# An antibody Fv against a bacterial large polyvalent protein associated domain-containing protein

The starting design is an antibody Fv: VH: EVQLQESGPSLVKPSQTLSLTCSVTGDAVSNDVWSWIRKFPGNKLEYMGYIAKTGSTEYHPSLKSRISITRDTSKNQHYLQLSSVTTEDTATYYCANFYLEYWGEGTLVTVSA VL: DIVLTQSPATLSVTPGDSVSLSCRASQSVYNVLHWYQQKSHESPRLLIKYASESISGIPSRFSGSGSGTDFTLSINSVETEDFGMYFCQQDYEFPDTFGGGTKLEIK

It sits against a bacterial large polyvalent protein associated domain-containing protein, possibly a single domain of it: MTLNHVQERLINELMDYARKEYPEIRLGEITDSPSSSDHVWVIIKGIDWDDDDRVTDFTEYMSGKQEDVLVEYGYPISLMPVSMQ

Folding the sequences together gives this model.
């Protein structure tokens, strides 16, 4: 998928925010949501996300910042912690 | 402010193990991810690997069989060990944080018979 | 591994000139490309993160642009303290990799 410059800046801001608590994460594939082509999913690599508590903690940590981005800029972007093989 | 300083021997013989210490001040070593980088003669930089906040490690594939990065939270230090060195391991070795914003001063290690 | 190719290898300029340094990635790294300066006998110093984002304490004459595979570091009105090595680095895909560097030297 093709991102505009605003989306790239916002993804970087979300990554910086995430890295304050999860410093080893890396930006993985960027794709649209299966349920909405306007919703950007940023796959997050670098951590073993098989721990359900860690996934929950990450999701809760990011939820407010991702909502702020949506409300202020109109871009639905989610950092997605997915299991690594 | 975070500060990093490498220490260790400046001369190592071939087939020996290179061992370096990175001393961290201004942050707890357990609160961040710490990296080792080396610069070869001719200005080539190589990212060697890191130790994550959890203590897990990831290493450059070409080094994986002979590298170890560890830490000691009580001394606020992390360590590089590189076994079976050759003259091709002669380089300046740096420790840095994961984002490579804070670098140590670097230490030249020469591998020579 | 993602290969970063920097050009030119050496750039000879007079103080006051404006210059551009190129970094090309072997595959897309999005904007996850950072620039460092290394002067003789010093450690690398981060100049620009995420292709174009400024760093506190770095002179505004340094700027970056590009995305995907083609990236540029620009130095507007080079000063004598700017001579040294410049490296690009990607941390999109492990292992992190660096370009071979551009030496900025006095003409």
């Amino acid at each position: 998928m093709t991102l505009n410059h605003v989306q790239e800046r916002l993804i970087n801001e979300l990554m910086d925010y995430a890295r304050k608590e999860y410093p080893e994460i890396r930006l993985g594939e960027i794709t649209d949501s299966p349920s909405s082509s306007d919703h950007v999913w940023v796959i997050i690599k670098g951590i073993d996300w098989d721990d359900d508590d860690r996934v929950t903690d990450f999701t809760e940590y990011m939820s407010g910042k991702q909502e702020d981005v949506l409300v202020e800029y109109g871009y639905p972007i989610s950092l997605m912690p997915v299991s690594m093989q | 402010e975070v500060q990093l300083q490498e220490s260790g021997p400046s001369l190592v013989k071939p087939s020996q193990t290179l061992s370096l210490t990175c001393s961290v001040t201004g942050d707890a070593v357990s609160n961040d991810v710490w990296s080792w980088i080396r610069k070869f003669p001719g200005n080539k930089l190589e990212y060697m690997g890191y130790i994550a906040k959890t203590g897990s490690t990831e290493y450059h594939p070409s080094l994986k069989s002979r590298i170890s990065i560890t830490r000691d939270t009580s001394k606020n230090q992390h360590y590089l060990q590189l076994s079976s060195v050759t003259t091709e391991d002669t380089a300046t070795y740096y420790c840095a944080n994961f984002y490579l914003e804070y670098w140590g001063e670097g230490t030249l290690v020469t591998v020579s018979a | 591994d993602i290969v970063l190719t920097q050009s030119p290898a050496t750039l000879s300029v007079t103080p006051g000139d404006s210059v551009s340094l190129s970094c090309r990635a072997s595959q897309s790294v999005y904007n996850v490309l950072h620039w460092y300066q290394q002067k003789s006998h010093e450690s690398p110093r981060l100049l620009i993160k995420y292709a174009s984002e400024s760093i506190s304490g770095i002179p505004s004459r340094f700027s970056g642009s590009g995305s995907g595979t083609d990236f540029t570091l620009s130095i507007n009105s080079v000063e004598t303290e700017d001579f040294g090595m410049y490296f690009c680095q990607q941390d999109y895909e492990f292992p992190d990799t660096f370009g071979g560097g551009t030496k900025l030297e006095i003409k």

All structures and binding effects here are inferred by computation, not observed in experiments. Numbering runs sequentially along each chain.

Heavy-chain Val33, Tyr50, Lys53 and Phe98 gather around the target's Pro23–Glu24 loop, while heavy-chain Tyr99 meets target Arg19 on a helix. Light-chain Asn31, Lys49, Tyr50 and Glu53 face that helix around target Asn12, Asp16 and Arg19. Light-chain CDR-L3 and Tyr30 cover target Arg26, Leu27, Gly28 and Ile30. This design is the first reference, the running best on which each mutant is built.

## Heavy-chain p.Tyr99Trp

Tyr99, in CDR-H3, rests against target Arg19 and hydrogen-bonds to its backbone. With tryptophan, the design is predicted to bind worse. No reliable pose emerges, though the double ring may be too bulky here.

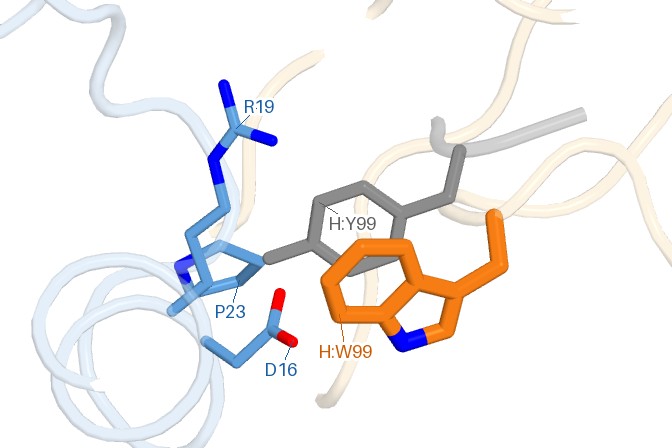
Heavy-chain p.Tyr99Trp overlaid on the reference pose, with the old side chain gray, the new one orange, and target Asp16, Arg19 and Pro23 blue. These views use one predicted model apiece and draw its polar contacts as dashes; the text counts only contacts that most of the models share.

## Heavy-chain p.Phe98Trp + light-chain p.Tyr30Gly

Phe98, in CDR-H3, lies against target Pro23 and Glu24, and Tyr30, in CDR-L1, against target Ile30. Enlarging one ring and removing the other is disfavored by the calculation. The mutant's placement is uncertain, and either crowding or lost packing could be responsible.

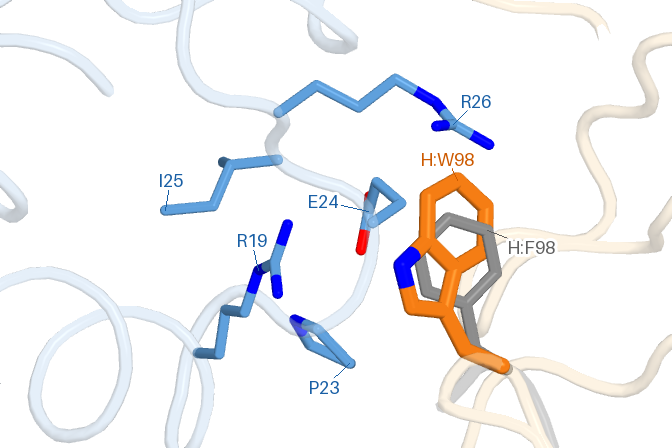
Heavy-chain p.Phe98Trp overlaid on the reference pose near target Arg19, Pro23 and Glu24.

## Light-chain p.Tyr30Ile

The tyrosine touching target Ile30 becomes a branched aliphatic residue. This mutant comes out behind in the prediction, without a dependable pose. Hydrophobicity alone seems not to replace the tyrosine's flat surface and reach.

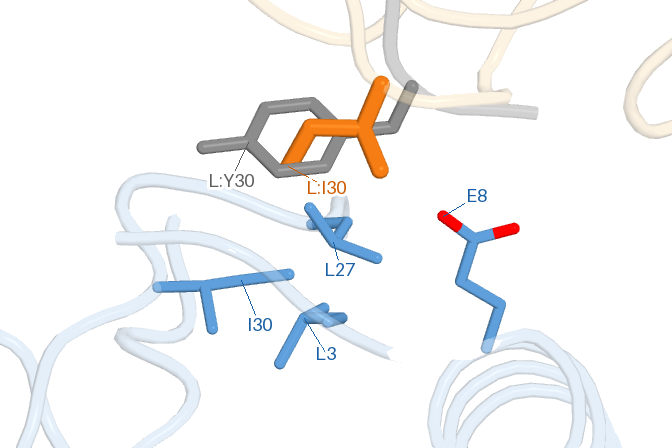
Light-chain p.Tyr30Ile with target Leu3, Glu8, Leu27 and Ile30.

## Light-chain p.Glu53Asp

Glu53, in CDR-L2, hydrogen-bonds to target Asn12 but lies near the like charge of target Asp16. Shortening it is predicted to stabilize the complex, and this mutant becomes the reference.

Asp53 only grazes target Arg9, and the pose shifts. Heavy-chain Tyr50 and Ala52 take up contact with target Pro23 as heavy-chain Lys53 leaves it. Heavy-chain Phe98 gains target Arg19 and, along with heavy-chain Val33, releases target Glu24. The benefit may come from reduced repulsion, repacking or both.

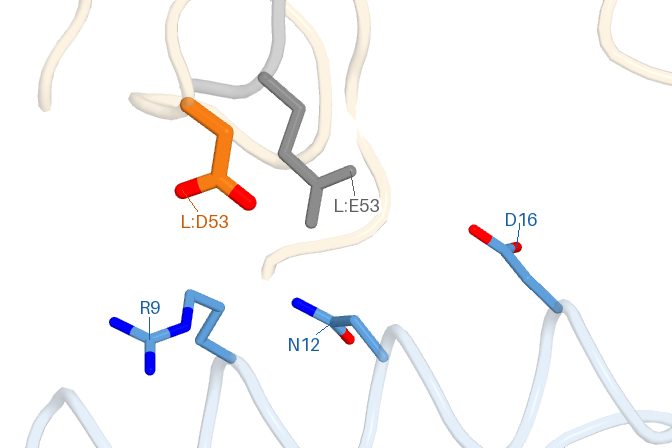
Light-chain p.Glu53Asp with target Arg9, Asn12 and Asp16.

## Light-chain p.Tyr92Phe + p.Asp96Tyr

In CDR-L3, Tyr92 leans on target Leu27, while Asp96 now hardly reaches target Arg26. The double mutant is predicted to bind better, and both mutations carry forward.

Phe92 still meets Leu27, so that contact needs no hydroxyl. Tyr96 and the backbone of light-chain Asp91 gain hydrogen bonds to target Arg19. These may explain the improvement, but neither mutation is tested alone.

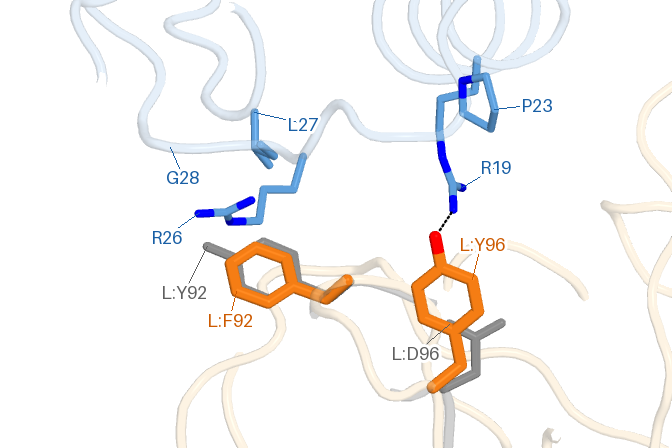
Light-chain p.Tyr92Phe + p.Asp96Tyr with target Arg19, Arg26 and Leu27.

## Light-chain p.Asp91Asn

Asp91 holds target Arg19 through a salt bridge and a backbone hydrogen bond. Substituting the neutral amide leaves predicted binding about the same, and the reference stands. The backbone bond survives, and heavy-chain Tyr99 gains packing against Arg19, perhaps offsetting the lost charge pair.

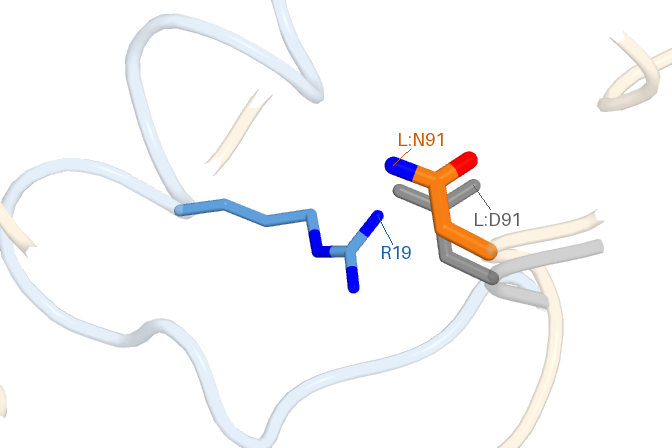
Light-chain p.Asp91Asn beside target Arg19.

## Light-chain p.Tyr96Trp

Tyr96 hydrogen-bonds to target Arg19. Tryptophan is predicted to destabilize the complex severely. It merely brushes target Arg19 and Pro23, and the bond is gone. The larger indole probably fits poorly while offering no substitute polar contact.

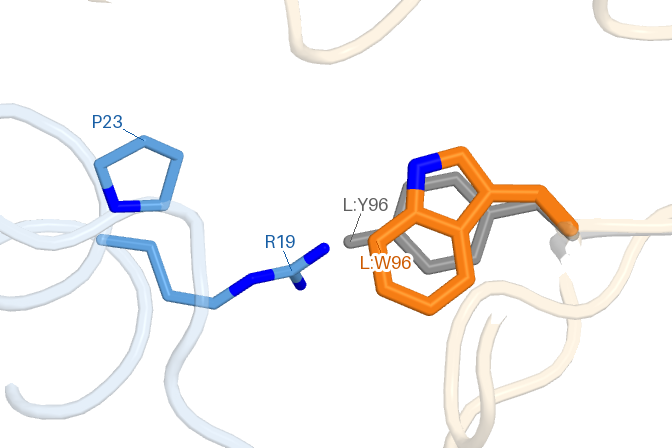
Light-chain p.Tyr96Trp with target Arg19 and Pro23.

## Heavy-chain p.Phe98Tyr + light-chain p.Asp91Asn

Phe98 sits against target Arg19 and Pro23, and Asp91 pairs with the same arginine. The mutant falls far behind in the prediction and cannot be placed reliably. Since Asn91 alone is tolerated, suspicion falls on the added hydroxyl of Tyr98, which may be costly to bury, or on the combination.

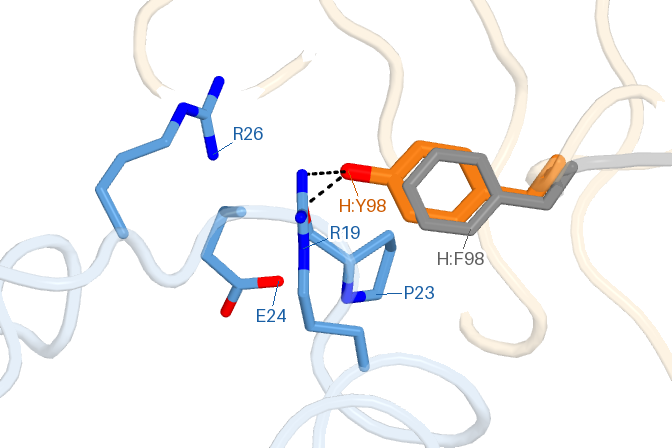
Heavy-chain p.Phe98Tyr with target Arg19, Pro23, Glu24 and Arg26.

## Heavy-chain p.Ala52Asp + p.Tyr99His

Ala52, in CDR-H2, touches target Pro23. Tyr99 now rests on target Asp16 and hydrogen-bonds to the target backbone at Asp16 and Lys20. The calculation finds little difference, so neither mutation is kept.

Asp52 retains the proline contact but approaches negatively charged target Glu24. His99 preserves the Asp16 interactions and loses the Lys20 bond. The surviving contacts apparently suffice.

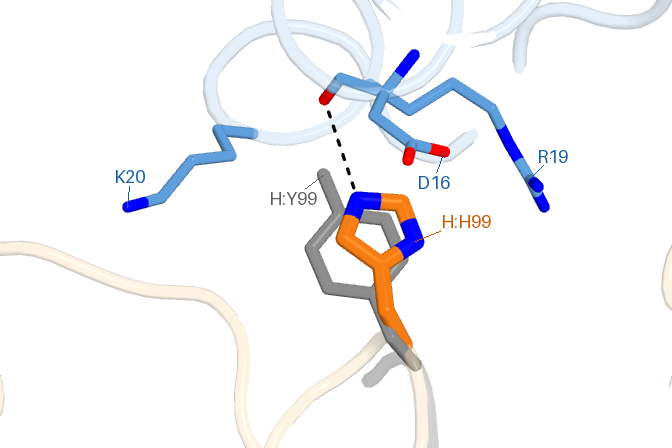
Heavy-chain p.Tyr99His with target Asp16, Arg19 and Lys20.

## Heavy-chain p.Tyr99Phe + light-chain p.Asp53Glu + p.Tyr96Asp

Tyr99 bonds to the target backbone at Asp16 and Lys20, Asp53 skims target Arg9 and Asn12, and Tyr96 bonds to target Arg19. Both light-chain mutations restore starting residues. The combination is favored by the calculation and becomes the reference.

Phe99 nestles against target Asp16, Arg19 and Lys20. Glu53 again hydrogen-bonds to Asn12, and Asp96 forms a salt bridge with target Arg26. Heavy-chain Lys53 loses contact with Lys20, and light-chain Asp91 loses its backbone bond to Arg19. A plain ring may suit the aliphatic stems of the helix's charged residues, although its contribution is not isolated.

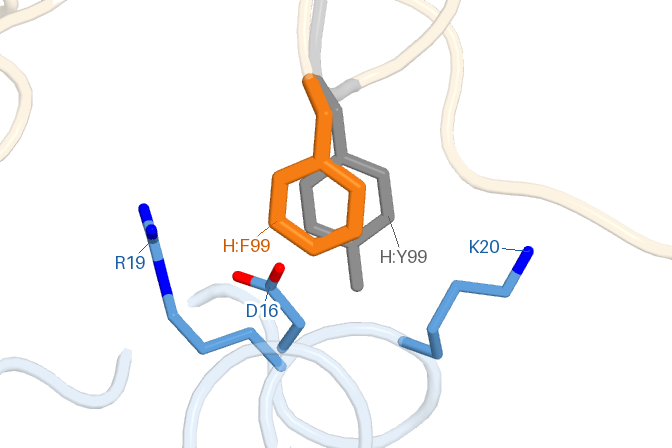
Heavy-chain p.Tyr99Phe with target Asp16, Arg19 and Lys20.

## Heavy-chain p.Phe98Leu + light-chain p.Asp91Pro

Phe98 contacts target Arg19 and Pro23, while Asp91 forms a salt bridge with Arg19. The mutant comes out roughly level in the prediction and is not adopted.

Leu98 keeps the same partners, suggesting that a nonpolar aliphatic group can serve. Pro91 trades the salt bridge for a backbone hydrogen bond to target Arg26, and light-chain Glu53 picks up target Arg9.

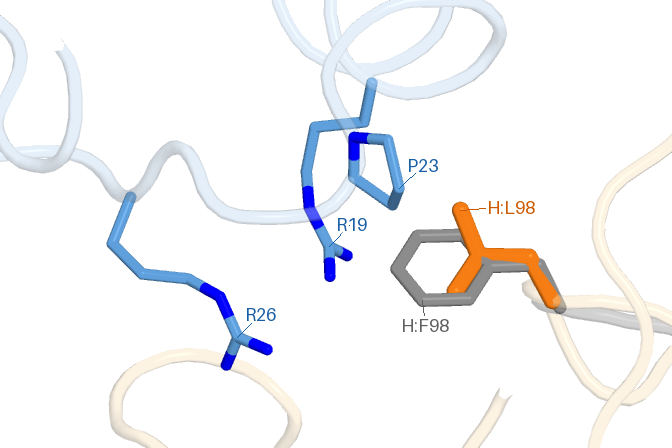
Heavy-chain p.Phe98Leu with target Arg19, Pro23 and Arg26.

## Heavy-chain p.Phe99Asp

Phe99 lies across target Asp16, Arg19 and Lys20. The aspartate mutant is predicted to bind far worse and has no trustworthy pose. Despite the nearby positive charges, a short carboxylate probably sacrifices ring packing and is repelled by Asp16.

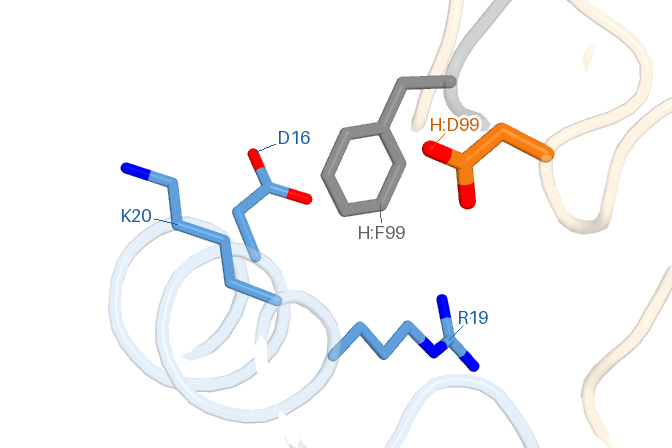
Heavy-chain p.Phe99Asp with target Asp16, Arg19 and Lys20.

## Light-chain p.Asp91Glu

The aspartate paired with target Arg19 gains a methylene and keeps its charge. The calculation strongly disfavors this change and leaves the pose unresolved. Given that asparagine and proline can be accommodated, length may matter more than charge here.

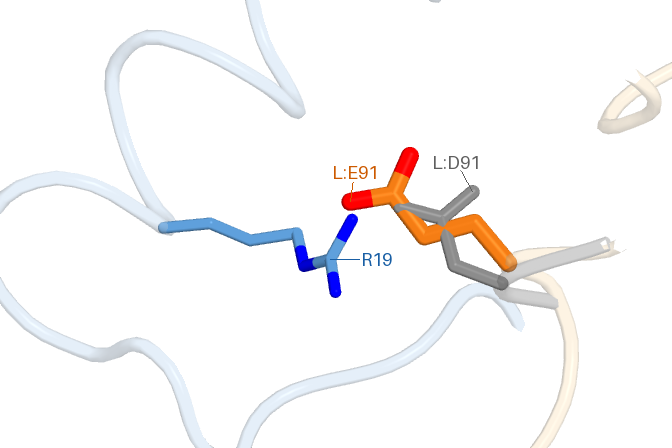
Light-chain p.Asp91Glu overlaid on the reference pose beside target Arg19.

## Heavy-chain p.Asp32Gln + light-chain p.Asp91Asn + p.Phe92Tyr

Asp32, in CDR-H1, has no persistent target contact, Asp91 pairs with target Arg19, and Phe92 touches target Leu27. Together the mutations are predicted to destabilize the complex greatly, with no credible pose. The contacts do not explain this, since Asn91 and Tyr92 are each tolerated in earlier backgrounds.

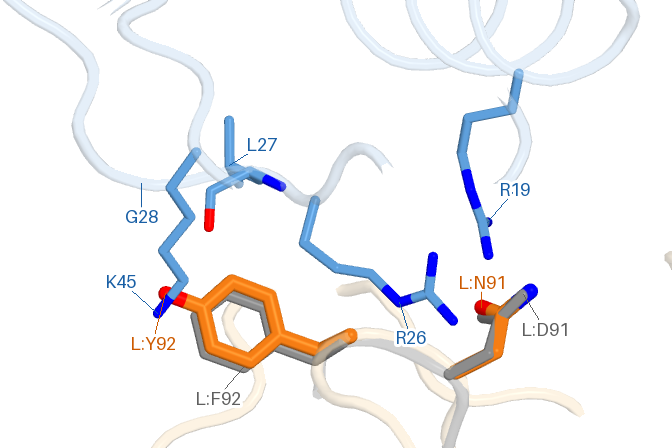
Light-chain p.Asp91Asn + p.Phe92Tyr overlaid on the reference pose near target Arg19, Arg26 and Leu27.

## Light-chain p.Phe94Gln + p.Asp96Asn

Both CDR-L3 residues face target Arg26, Phe94 glancingly and Asp96 through a salt bridge. Predicted binding is essentially unchanged, and the reference stays. Gln94 settles against Arg26 while Asn96 disengages. Light-chain Asp91 gains a salt bridge to Arg26, which may compensate.

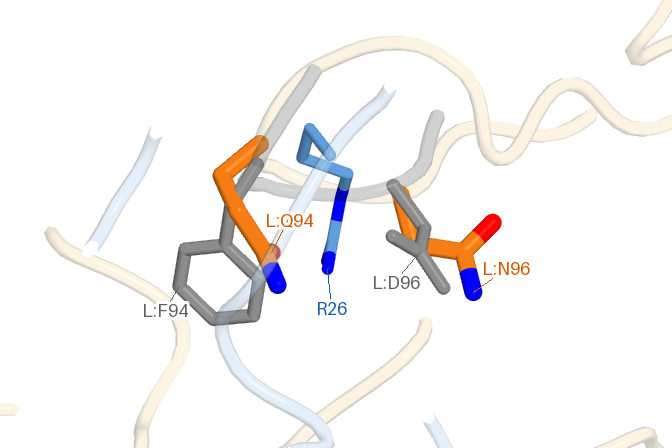
Light-chain p.Phe94Gln + p.Asp96Asn beside target Arg26.

## Heavy-chain p.Ala52Ser + p.Phe99Asp + light-chain p.Tyr30Glu

Ala52 meets target Pro23, Phe99 spans target Asp16, Arg19 and Lys20, and Tyr30 covers target Leu27 and Ile30. This mutant comes out far behind in the prediction, with no well-defined pose. Asp99 is damaging by itself and could account for the loss, so the effects of the other mutations remain unclear.

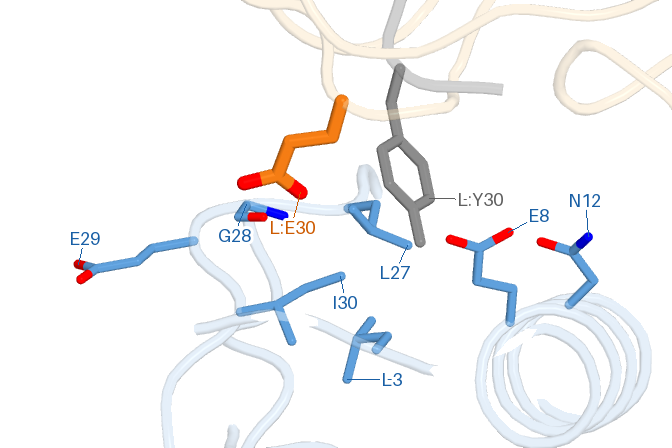
Light-chain p.Tyr30Glu with target Glu8, Leu27 and Ile30.

## The final design: heavy-chain p.Tyr99Phe + light-chain p.Tyr92Phe

The best design overall is the last reference: VH: EVQLQESGPSLVKPSQTLSLTCSVTGDAVSNDVWSWIRKFPGNKLEYMGYIAKTGSTEYHPSLKSRISITRDTSKNQHYLQLSSVTTEDTATYYCANFFLEYWGEGTLVTVSA VL: DIVLTQSPATLSVTPGDSVSLSCRASQSVYNVLHWYQQKSHESPRLLIKYASESISGIPSRFSGSGSGTDFTLSINSVETEDFGMYFCQQDFEFPDTFGGGTKLEIK

It is predicted to bind far better than the start, with a confidently modelled interface. Because light-chain positions 53 and 96 revert, the net change is just the removal of two tyrosine hydroxyls.

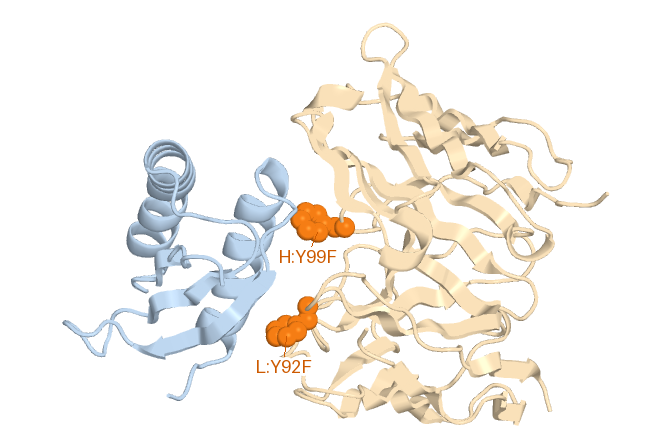
The final complex, with the target pale blue, the binder pale orange, and heavy-chain p.Tyr99Phe + light-chain p.Tyr92Phe as orange spheres.

## What this target wants from a binder

The predictions favor nonpolar packing around target Arg19 and Pro23. Phenylalanine suits heavy-chain position 99 along the helix, and phenylalanine or possibly leucine suits heavy-chain 98. Heavy-chain Val33, Tyr50 and Ala52 surround the proline. The target's Leu27–Ile30 patch is best served by aromatic rings at light-chain 30 and 92.

Polar contacts complete the modelled interface: light-chain Asp91 with target Arg19, light-chain Asp96 with target Arg26, light-chain Tyr50 and Glu53 with target Asp16 and Asn12, and heavy-chain Lys53 with target Glu21. Light-chain 91 appears to need a compact residue, while preferences at light-chain 53 and 96 seem to depend on their surroundings.

The predictions argue against aspartate or tryptophan at heavy-chain 99 and, in the light chain, against isoleucine at 30, glutamate at 91 and tryptophan at 96. They also disfavor tyrosine or tryptophan at heavy-chain 98, though that evidence comes only from combined mutations.